A nanobody against a bacterial DNA-binding response regulator

The target is a bacterial DNA-binding response regulator, possibly a single domain of it, with the sequence: MRKQIRLLIVDDSPGYSELLKDSSDIWNEYYEVLVTHVATASEAVHQIAAGGAHVVMVDAHLSCINTLEFVKEVSCSSLPIVVMSEGCSTELDVTVREWGAADYIAKTADPDEVENTLMRLAELSTDTLHVH

The starting nanobody has the sequence: QVQLVETGGGLVQAGGSLRLSCVASGGVSSIVIIGWFRQAPGKERDFVAGISWKRGGTYYQDSVKGRFTISRDNAKNTVYLQMNSLKPEDTAVYYCKALDGDSRRPFSQSHVWGRGTLVTVSS

The predicted pose of the binder on its target:
Amino acid sequence: MRKQIRLLIVDDSPGYSELLKDSSDIWNEYYEVLVTHVATASEAVHQIAAGGAHVVMVDAHLSCINTLEFVKEVSCSSLPIVVMSEGCSTELDVTVREWGAADYIAKTADPDEVENTLMRLAELSTDTLHVH
Amino acid sequence: QVQLVETGGGLVQAGGSLRLSCVASGGVSSIVIIGWFRQAPGKERDFVAGISWKRGGTYYQDSVKGRFTISRDNAKNTVYLQMNSLKPEDTAVYYCKALDGDSRRPFSQSHVWGRGTLVTVSS
Repeated sequence: MRKQIRLLIVDDSPGYSELLKDSSDIWNEYYEVLVTHVATASEAVHQIAAGGAHVVMVDAHLSCINTLEFVKEVSCSSLPIVVMSEGCSTELDVTVREWGAADYIAKTADPDEVENTLMRLAELSTDTLHVH
Repeated sequence: QVQLVETGGGLVQAGGSLRLSCVASGGVSSIVIIGWFRQAPGKERDFVAGISWKRGGTYYQDSVKGRFTISRDNAKNTVYLQMNSLKPEDTAVYYCKALDGDSRRPFSQSHVWGRGTLVTVSS
């Protein structure tokens, strides 16, 4: 039975989440990835508080709330936050990690980058570091 | 483990006010978010408001924004829901819920519910 990963996308529009849903059918030899999209931070907190998210991907430039404040408010080791943006930016990458984000992904990147990030996080959740 | 107890429910007339309390005990240092949910008869449990445990950021369902205020008293490990301008449609059992991040591993979340407290708003 595949382990389920609940991915919450916080983005003003559903377009990127639709792409990820389509791509996740191809990714999923080892995990079932369930993609949920919300447009606002309040909807996101609703889903998080209801137990609907293992990992959150949030757009760096939400129209209704400052993404920095959101990341600082909700991030923790058991709920990794990944920040995404429409362009590649080394400065933003460094900045969001200082905010407490677990990772940074450019939205123009191949959806396989998202899969790689999810697989890395899933491997950490099953951590069996017996040999170190 | 975190434990939650709600108090403060009761009967109130429309337009009135009521303050709910959610007292957290046990391993409270690992709480990430406390949320209030409500369940009206025959309905699913709905989100009302949430507060970040560490920084105190607040989040509201649109239907209660401007009328309800969520807050935290750090010294008492208590989260409050101040409900003003109450309407009959606010009648429900109110539950607090904690997201407990007491795990070093991603995806290993614990969710804890209180028992609920009844709020009845009469016309």

Numbering is sequential along each chain, not by an antibody scheme. All structures and binding effects here are computed, and none is an experimental finding.

The site includes the target's helical stretches Ala41 to Ala50 and Glu69 to Val74, the loop from Ser75 to Pro80, and a patch around Ile5, His54 and Ala122. The binder's CDR1 and framework meet the helices, CDR2 lies beside Glu73, and CDR3 covers the loop and the patch. Each step mutates the best design so far, called the parent. Mutated residues are always the binder's, and the residues they contact are the target's.

The first step combines Arg55Phe in CDR2 with His111Asn in CDR3. Arg55 rests against Glu73 and the like-charged Lys72, and His111 against Gly51. The variant's predicted binding is weaker than the parent's. It has no reliable modelled placement, so neither mutation can be singled out.

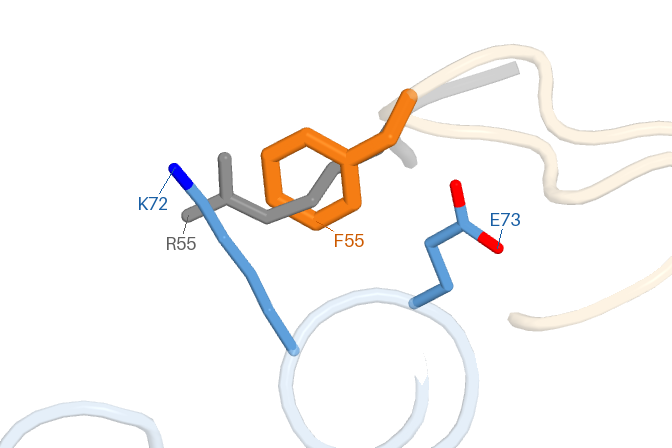
Arg55Phe beside Lys72 and Glu73, with the old side chain gray, the new one orange and the target's residues blue. Only one of the repeated predictions is pictured each time, with dashes for its possible hydrogen bonds; the text goes by what most predictions agree on, which may be fewer bonds.

The next step makes Ser52Thr, Tyr59Leu, Arg105Ala and His111Ser. Ser52 hydrogen-bonds to Glu73, Tyr59 covers Ala41, Ser42 and Val45, Arg105 bonds to the Ser125 backbone, and His111 meets Gly51. Introducing them sharply lowers predicted affinity. The pose is uncertain, though shortening several contacting side chains is a plausible cost.

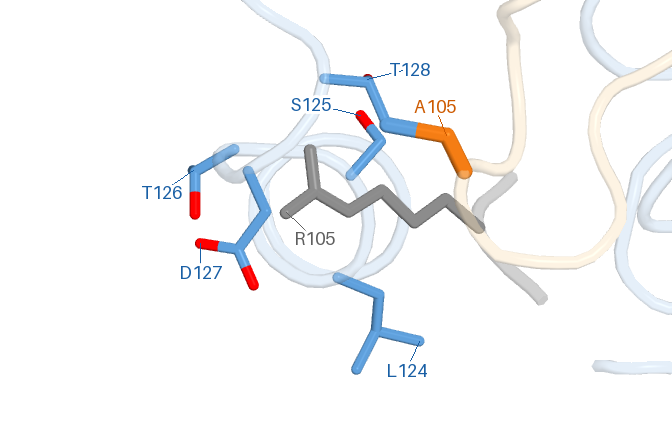
Arg105Ala near target residues Leu124 to Thr128.

Step three pairs Arg105Tyr with Gln109Tyr, replacing the side chain bonded to Ser125 and one bonded to the backbone of Ala53 and Ser78. The pair is a large predicted loss for binding. No dependable pose emerges, but a rigid ring may be unable to reproduce the bonds of glutamine's flexible amide.

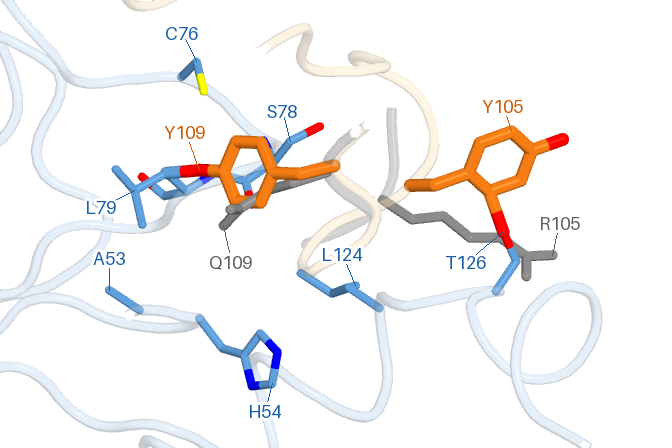
Gln109Tyr and Arg105Tyr with the target's Ala53, Ser78, Leu124 and Thr126.

Step four tests Gly57Ser alone, at a CDR2 residue whose backbone hydrogen-bonds to Glu73. The prediction is much worse, and the binder's placement is unresolved. In these surroundings, the loop may lack the room or flexibility for a side chain.

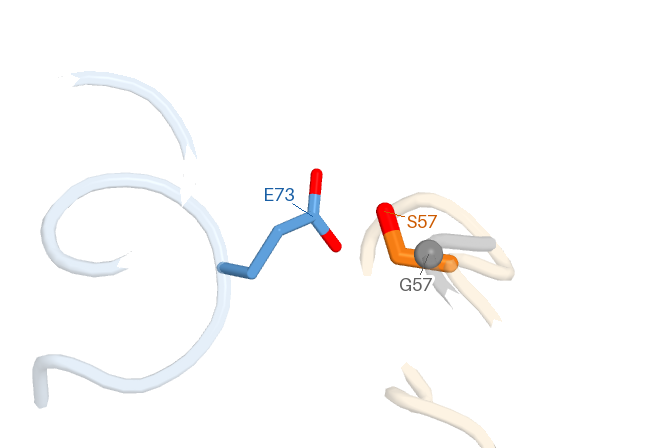
Gly57Ser next to the target's Glu73.

Step five makes Arg105Tyr by itself, again replacing the arginine bonded to the Ser125 backbone. Predicted affinity rises, and this variant becomes the parent. The tyrosine only grazes Ser77, Ser78, Leu124 and Ser125, and the binder's Ser52 loses its bond to the Glu73 backbone, so the contacts do not explain the gain. The result does point to Gln109Tyr as the damaging mutation in step three.

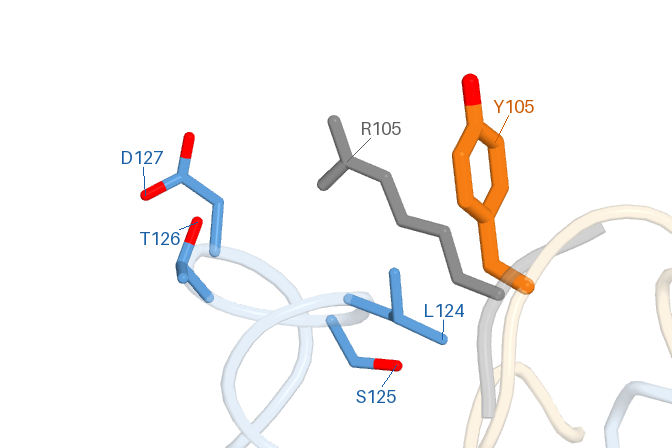
Arg105Tyr near target residues Leu124 to Asp127.

Step six repeats Gly57Ser on the new parent, where the glycine still bonds to Glu73. The variant is predicted to bind far more weakly, again without a trustworthy pose. The distant CDR3 mutation apparently does nothing to accommodate the serine.

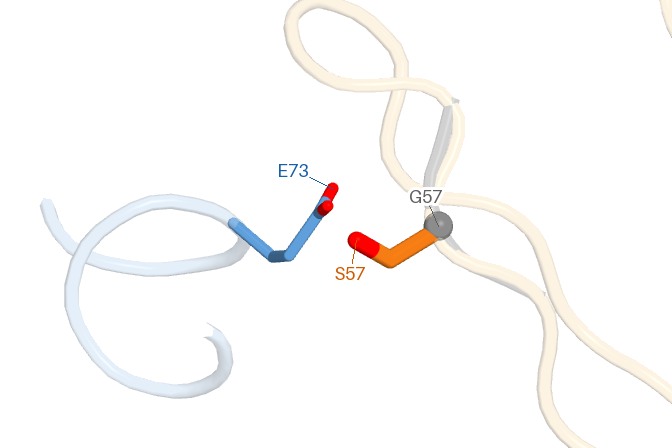
Gly57Ser beside the target's Glu73, with the variant laid onto the earlier design's pose.

Step seven makes Gly50Pro and Ser52Tyr in CDR2. Gly50 brushes Val45, and Ser52 bonds to Glu73. Together they greatly lower predicted affinity. The model cannot place the binder securely; proline could distort the backbone at 50, or tyrosine could crowd the helix.

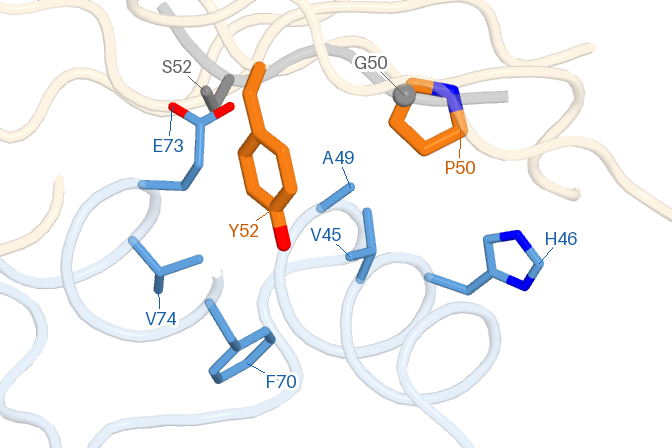
Ser52Tyr and Gly50Pro with the target's Val45, Phe70, Glu73 and Val74.

Step eight combines Gly56Trp, Arg104Glu, Tyr105Pro and Pro106Val. The first three positions make only glancing contacts, with Glu73, with Ser77 and with the region around Ser78 and Ser125 respectively, while Pro106 lies against Pro80 and Leu124. The set is a large predicted loss, with no settled pose. Shifting a proline and replacing a glycine may reshape both loops.

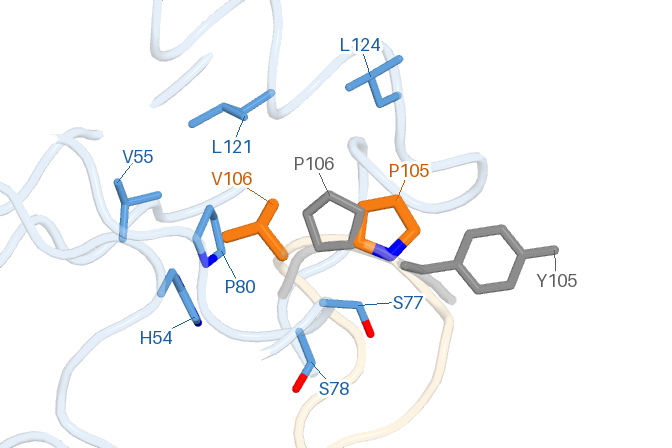
Pro106Val and Tyr105Pro with the target's Ser77, Ser78, Pro80 and Leu124.

Step nine makes Arg55Gly, Gly57Lys, Arg104Asn and Tyr105Leu. In this parent Arg55 lies near Lys72 and forms a salt bridge with Glu73, to which Gly57 also bonds; Arg104 and Tyr105 remain in light contact. The computed outcome is much worse. Without a credible pose, the cause cannot be assigned.

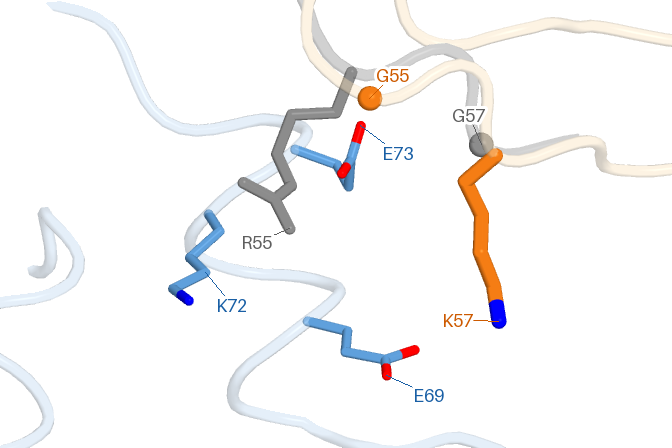
Arg55Gly and Gly57Lys facing the target's Glu69, Lys72 and Glu73.

Step ten pairs Ser52Pro with Arg104Gly, replacing the serine bonded to Glu73 and the arginine that skims Ser77. Predicted affinity improves, and both mutations are carried forward. Pro52 rests against Glu73, which gains a hydrogen bond from the binder's Tyr59. The backbones of binder residues Gly101, Gly104 and Ser108 now bond to Ser78, while Ser103 releases Ser77 and Arg55 no longer leans on Glu73. Glycine may let CDR3 close around Ser78, and proline may stiffen CDR2, but their contributions are not separated.

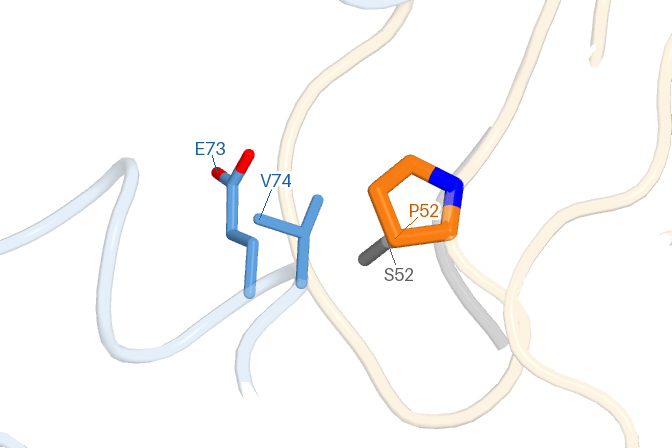
Ser52Pro against the target's Glu73 and Val74.

Step eleven combines Gly50Tyr, Arg55Phe, Tyr105Ser and Phe107Ser. Gly50 brushes Val45, Arg55 sits near Lys72, Tyr105 now lies against Thr126, and Phe107 nestles among Ile5, His54, Val55, Leu121 and Ala122. The variant's modelled binding is far weaker than the parent's, and its placement is unreliable. Removing the ring from that largely hydrophobic patch is a likely cause, though not an isolated one.

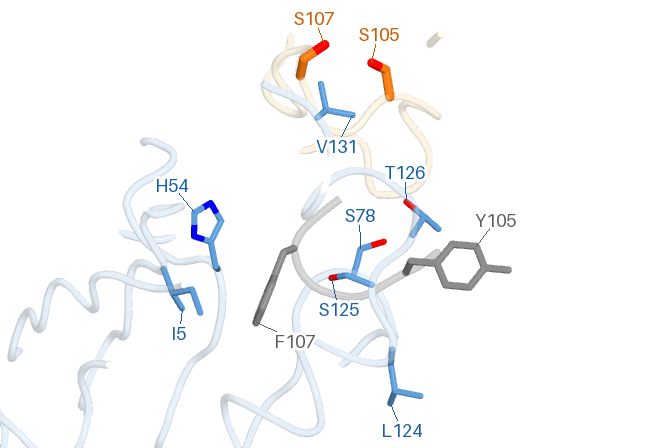
Phe107Ser and Tyr105Ser near the target's Ile5, His54, Ser125 and Thr126, with the variant laid onto the earlier design's pose.

Step twelve makes Ile33Leu in CDR1, where isoleucine contacts Ile48 and Val74, and His111Phe, opposite Gly51. Introducing the pair lowers predicted affinity. Leu33 meets Val45, Ile48 and Ala49 but leaves Val74, and Phe111 adds Ala49. Meanwhile the binder's Lys97 loses its bond to Ala50, Gly104 its bond to Ser78, and Pro106 its contact with Leu121. The new packing may come at the price of displacing CDR3.

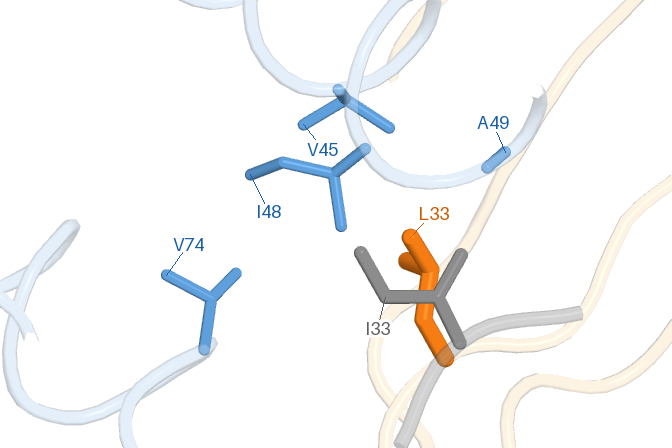
Ile33Leu among the target's Val45, Ile48, Ala49 and Val74.

Step thirteen tests Tyr59Glu alone, replacing the ring that covers Ala41, Ser42 and Val45 and bonds to Glu73. It is a large predicted loss for binding. Glu59 shifts toward His46, and the binder's Pro52 and Gly57 also lose hold of Glu73. A new salt bridge from its Arg55 to Glu69 does not compensate. A carboxylate probably suits neither the nonpolar helix face nor the nearby acid.

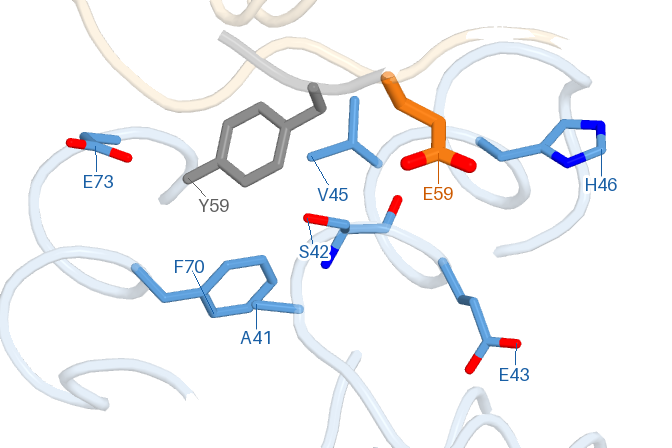
Tyr59Glu with the target's Ala41, Ser42, Val45, His46 and Glu73.

Step fourteen makes Gly57Arg, Gly101Ala, Tyr105Trp and Ser108Met. Gly57 bonds to Glu73, Gly101 and Ser108 bond to Ser78, and Tyr105 touches Thr126. The prediction is worse. Arg57 keeps the backbone bond and adds a salt bridge to Glu73, and the Trp105 and Met108 backbones bond to Ser78, but Ala101 only grazes Cys76 and Ser78. Losing the bond at 101 may matter, although the contacts give no clear explanation.

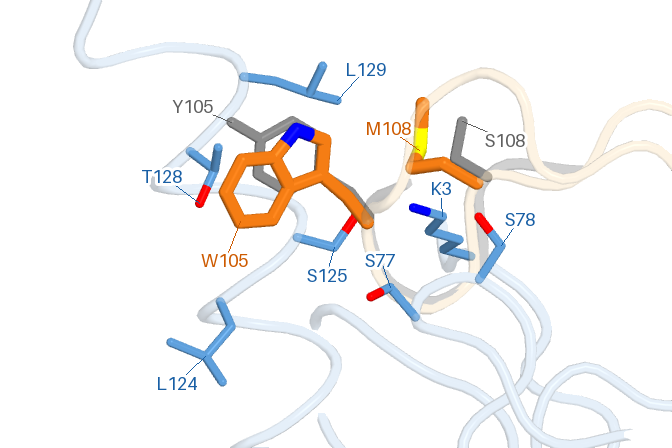
Tyr105Trp and Ser108Met near the target's Lys3, Ser78 and Ser125.

Step fifteen restores the original arginines through Gly104Arg and Tyr105Arg, where glycine bonds to Ser78 and tyrosine touches Thr126. Predicted affinity falls. Arg104 makes no lasting contact, and Arg105 regains the Ser125 backbone but approaches the like-charged Lys3. The binder's Gly101 and Ser108 also release Ser78, which supports the idea that glycine at 104 helps organize the loop.

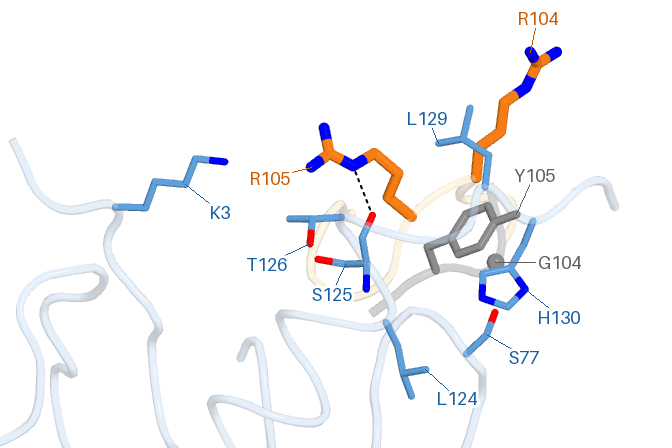
Tyr105Arg and Gly104Arg near the target's Lys3, Ser77 and Ser125.

Step sixteen combines Ile34Val, Arg55Gly, Gly57Ser and Asp102Leu. Ile34 and Asp102 make no persistent target contact, Arg55 sits near Lys72, and Gly57 bonds to Glu73. The variant is predicted to bind more strongly than the parent, and all four mutations are kept. Val34 and Leu102 stay out of contact, and Gly55 just reaches Glu73. Ser57 bonds to Glu73 through both backbone and hydroxyl, and the binder's Gly56 backbone joins in, although Tyr59 gives up its bond and Pro106 leaves Leu121 and Leu124. Removing Arg55 may relieve repulsion from Lys72 and, along with the inherited Pro52, let the loop accept the serine it rejected earlier. No variant isolates these effects.

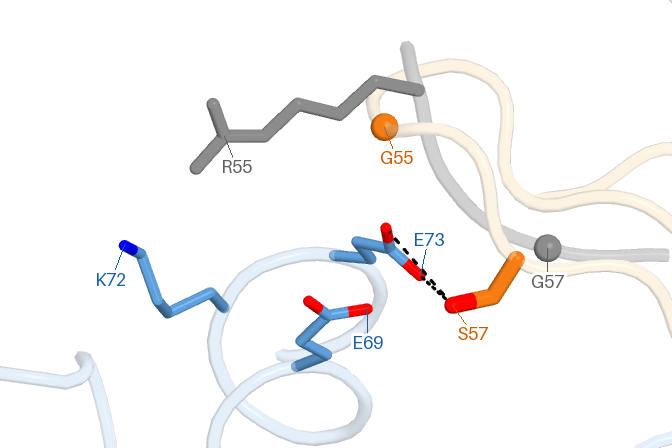
Gly57Ser and Arg55Gly facing the target's Glu69, Lys72 and Glu73.

This design is the best overall, with a confidently modelled interface and far better predicted binding than the start. It carries Ile34Val, Ser52Pro, Arg55Gly, Gly57Ser, Asp102Leu, Arg104Gly and Arg105Tyr, and its sequence is: QVQLVETGGGLVQAGGSLRLSCVASGGVSSIVIVGWFRQAPGKERDFVAGIPWKGGSTYYQDSVKGRFTISRDNAKNTVYLQMNSLKPEDTAVYYCKALDGLSGYPFSQSHVWGRGTLVTVSS

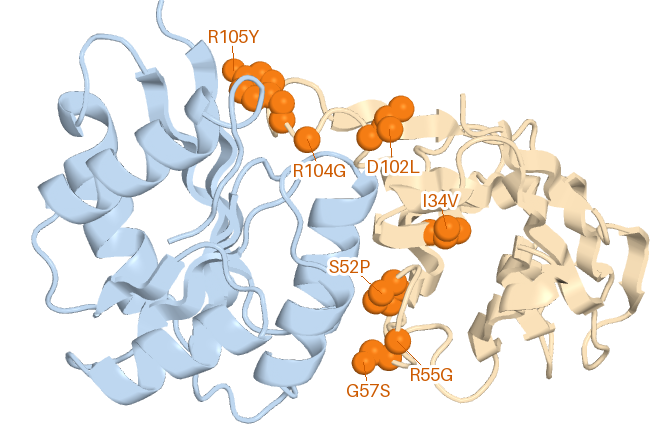
The whole final complex, with the target pale blue, the binder pale orange and the side chains that differ from the start as orange spheres.

The predictions favor a binder that surrounds the target's Glu73 and Ser78 with hydrogen bonds, many from its backbone. At Glu73, that means Pro52 and small residues at binder positions 55 to 57, with Ser57 favored only in the remodelled loop. At Ser78, it means glycines at 101 and 104, the amide of Gln109, and tyrosine in preference to arginine at 105. Nonpolar contacts complete the interface: the binder's Tyr59 and Ile33 by Val45, Val32 on Val74, Phe37 and Phe47 along the helix from Val45 to Ala50, and Phe107 by Ile5 and Ala122. Its Lys97 bonds to the backbone of Ala49 and Ala50. The predictions argue most directly against an acid at 59 and a tyrosine at 109, and more tentatively against stripping the ring from 107, replacing Gly50 or His111, and placing positive charge beside the target's Lys3 or Lys72.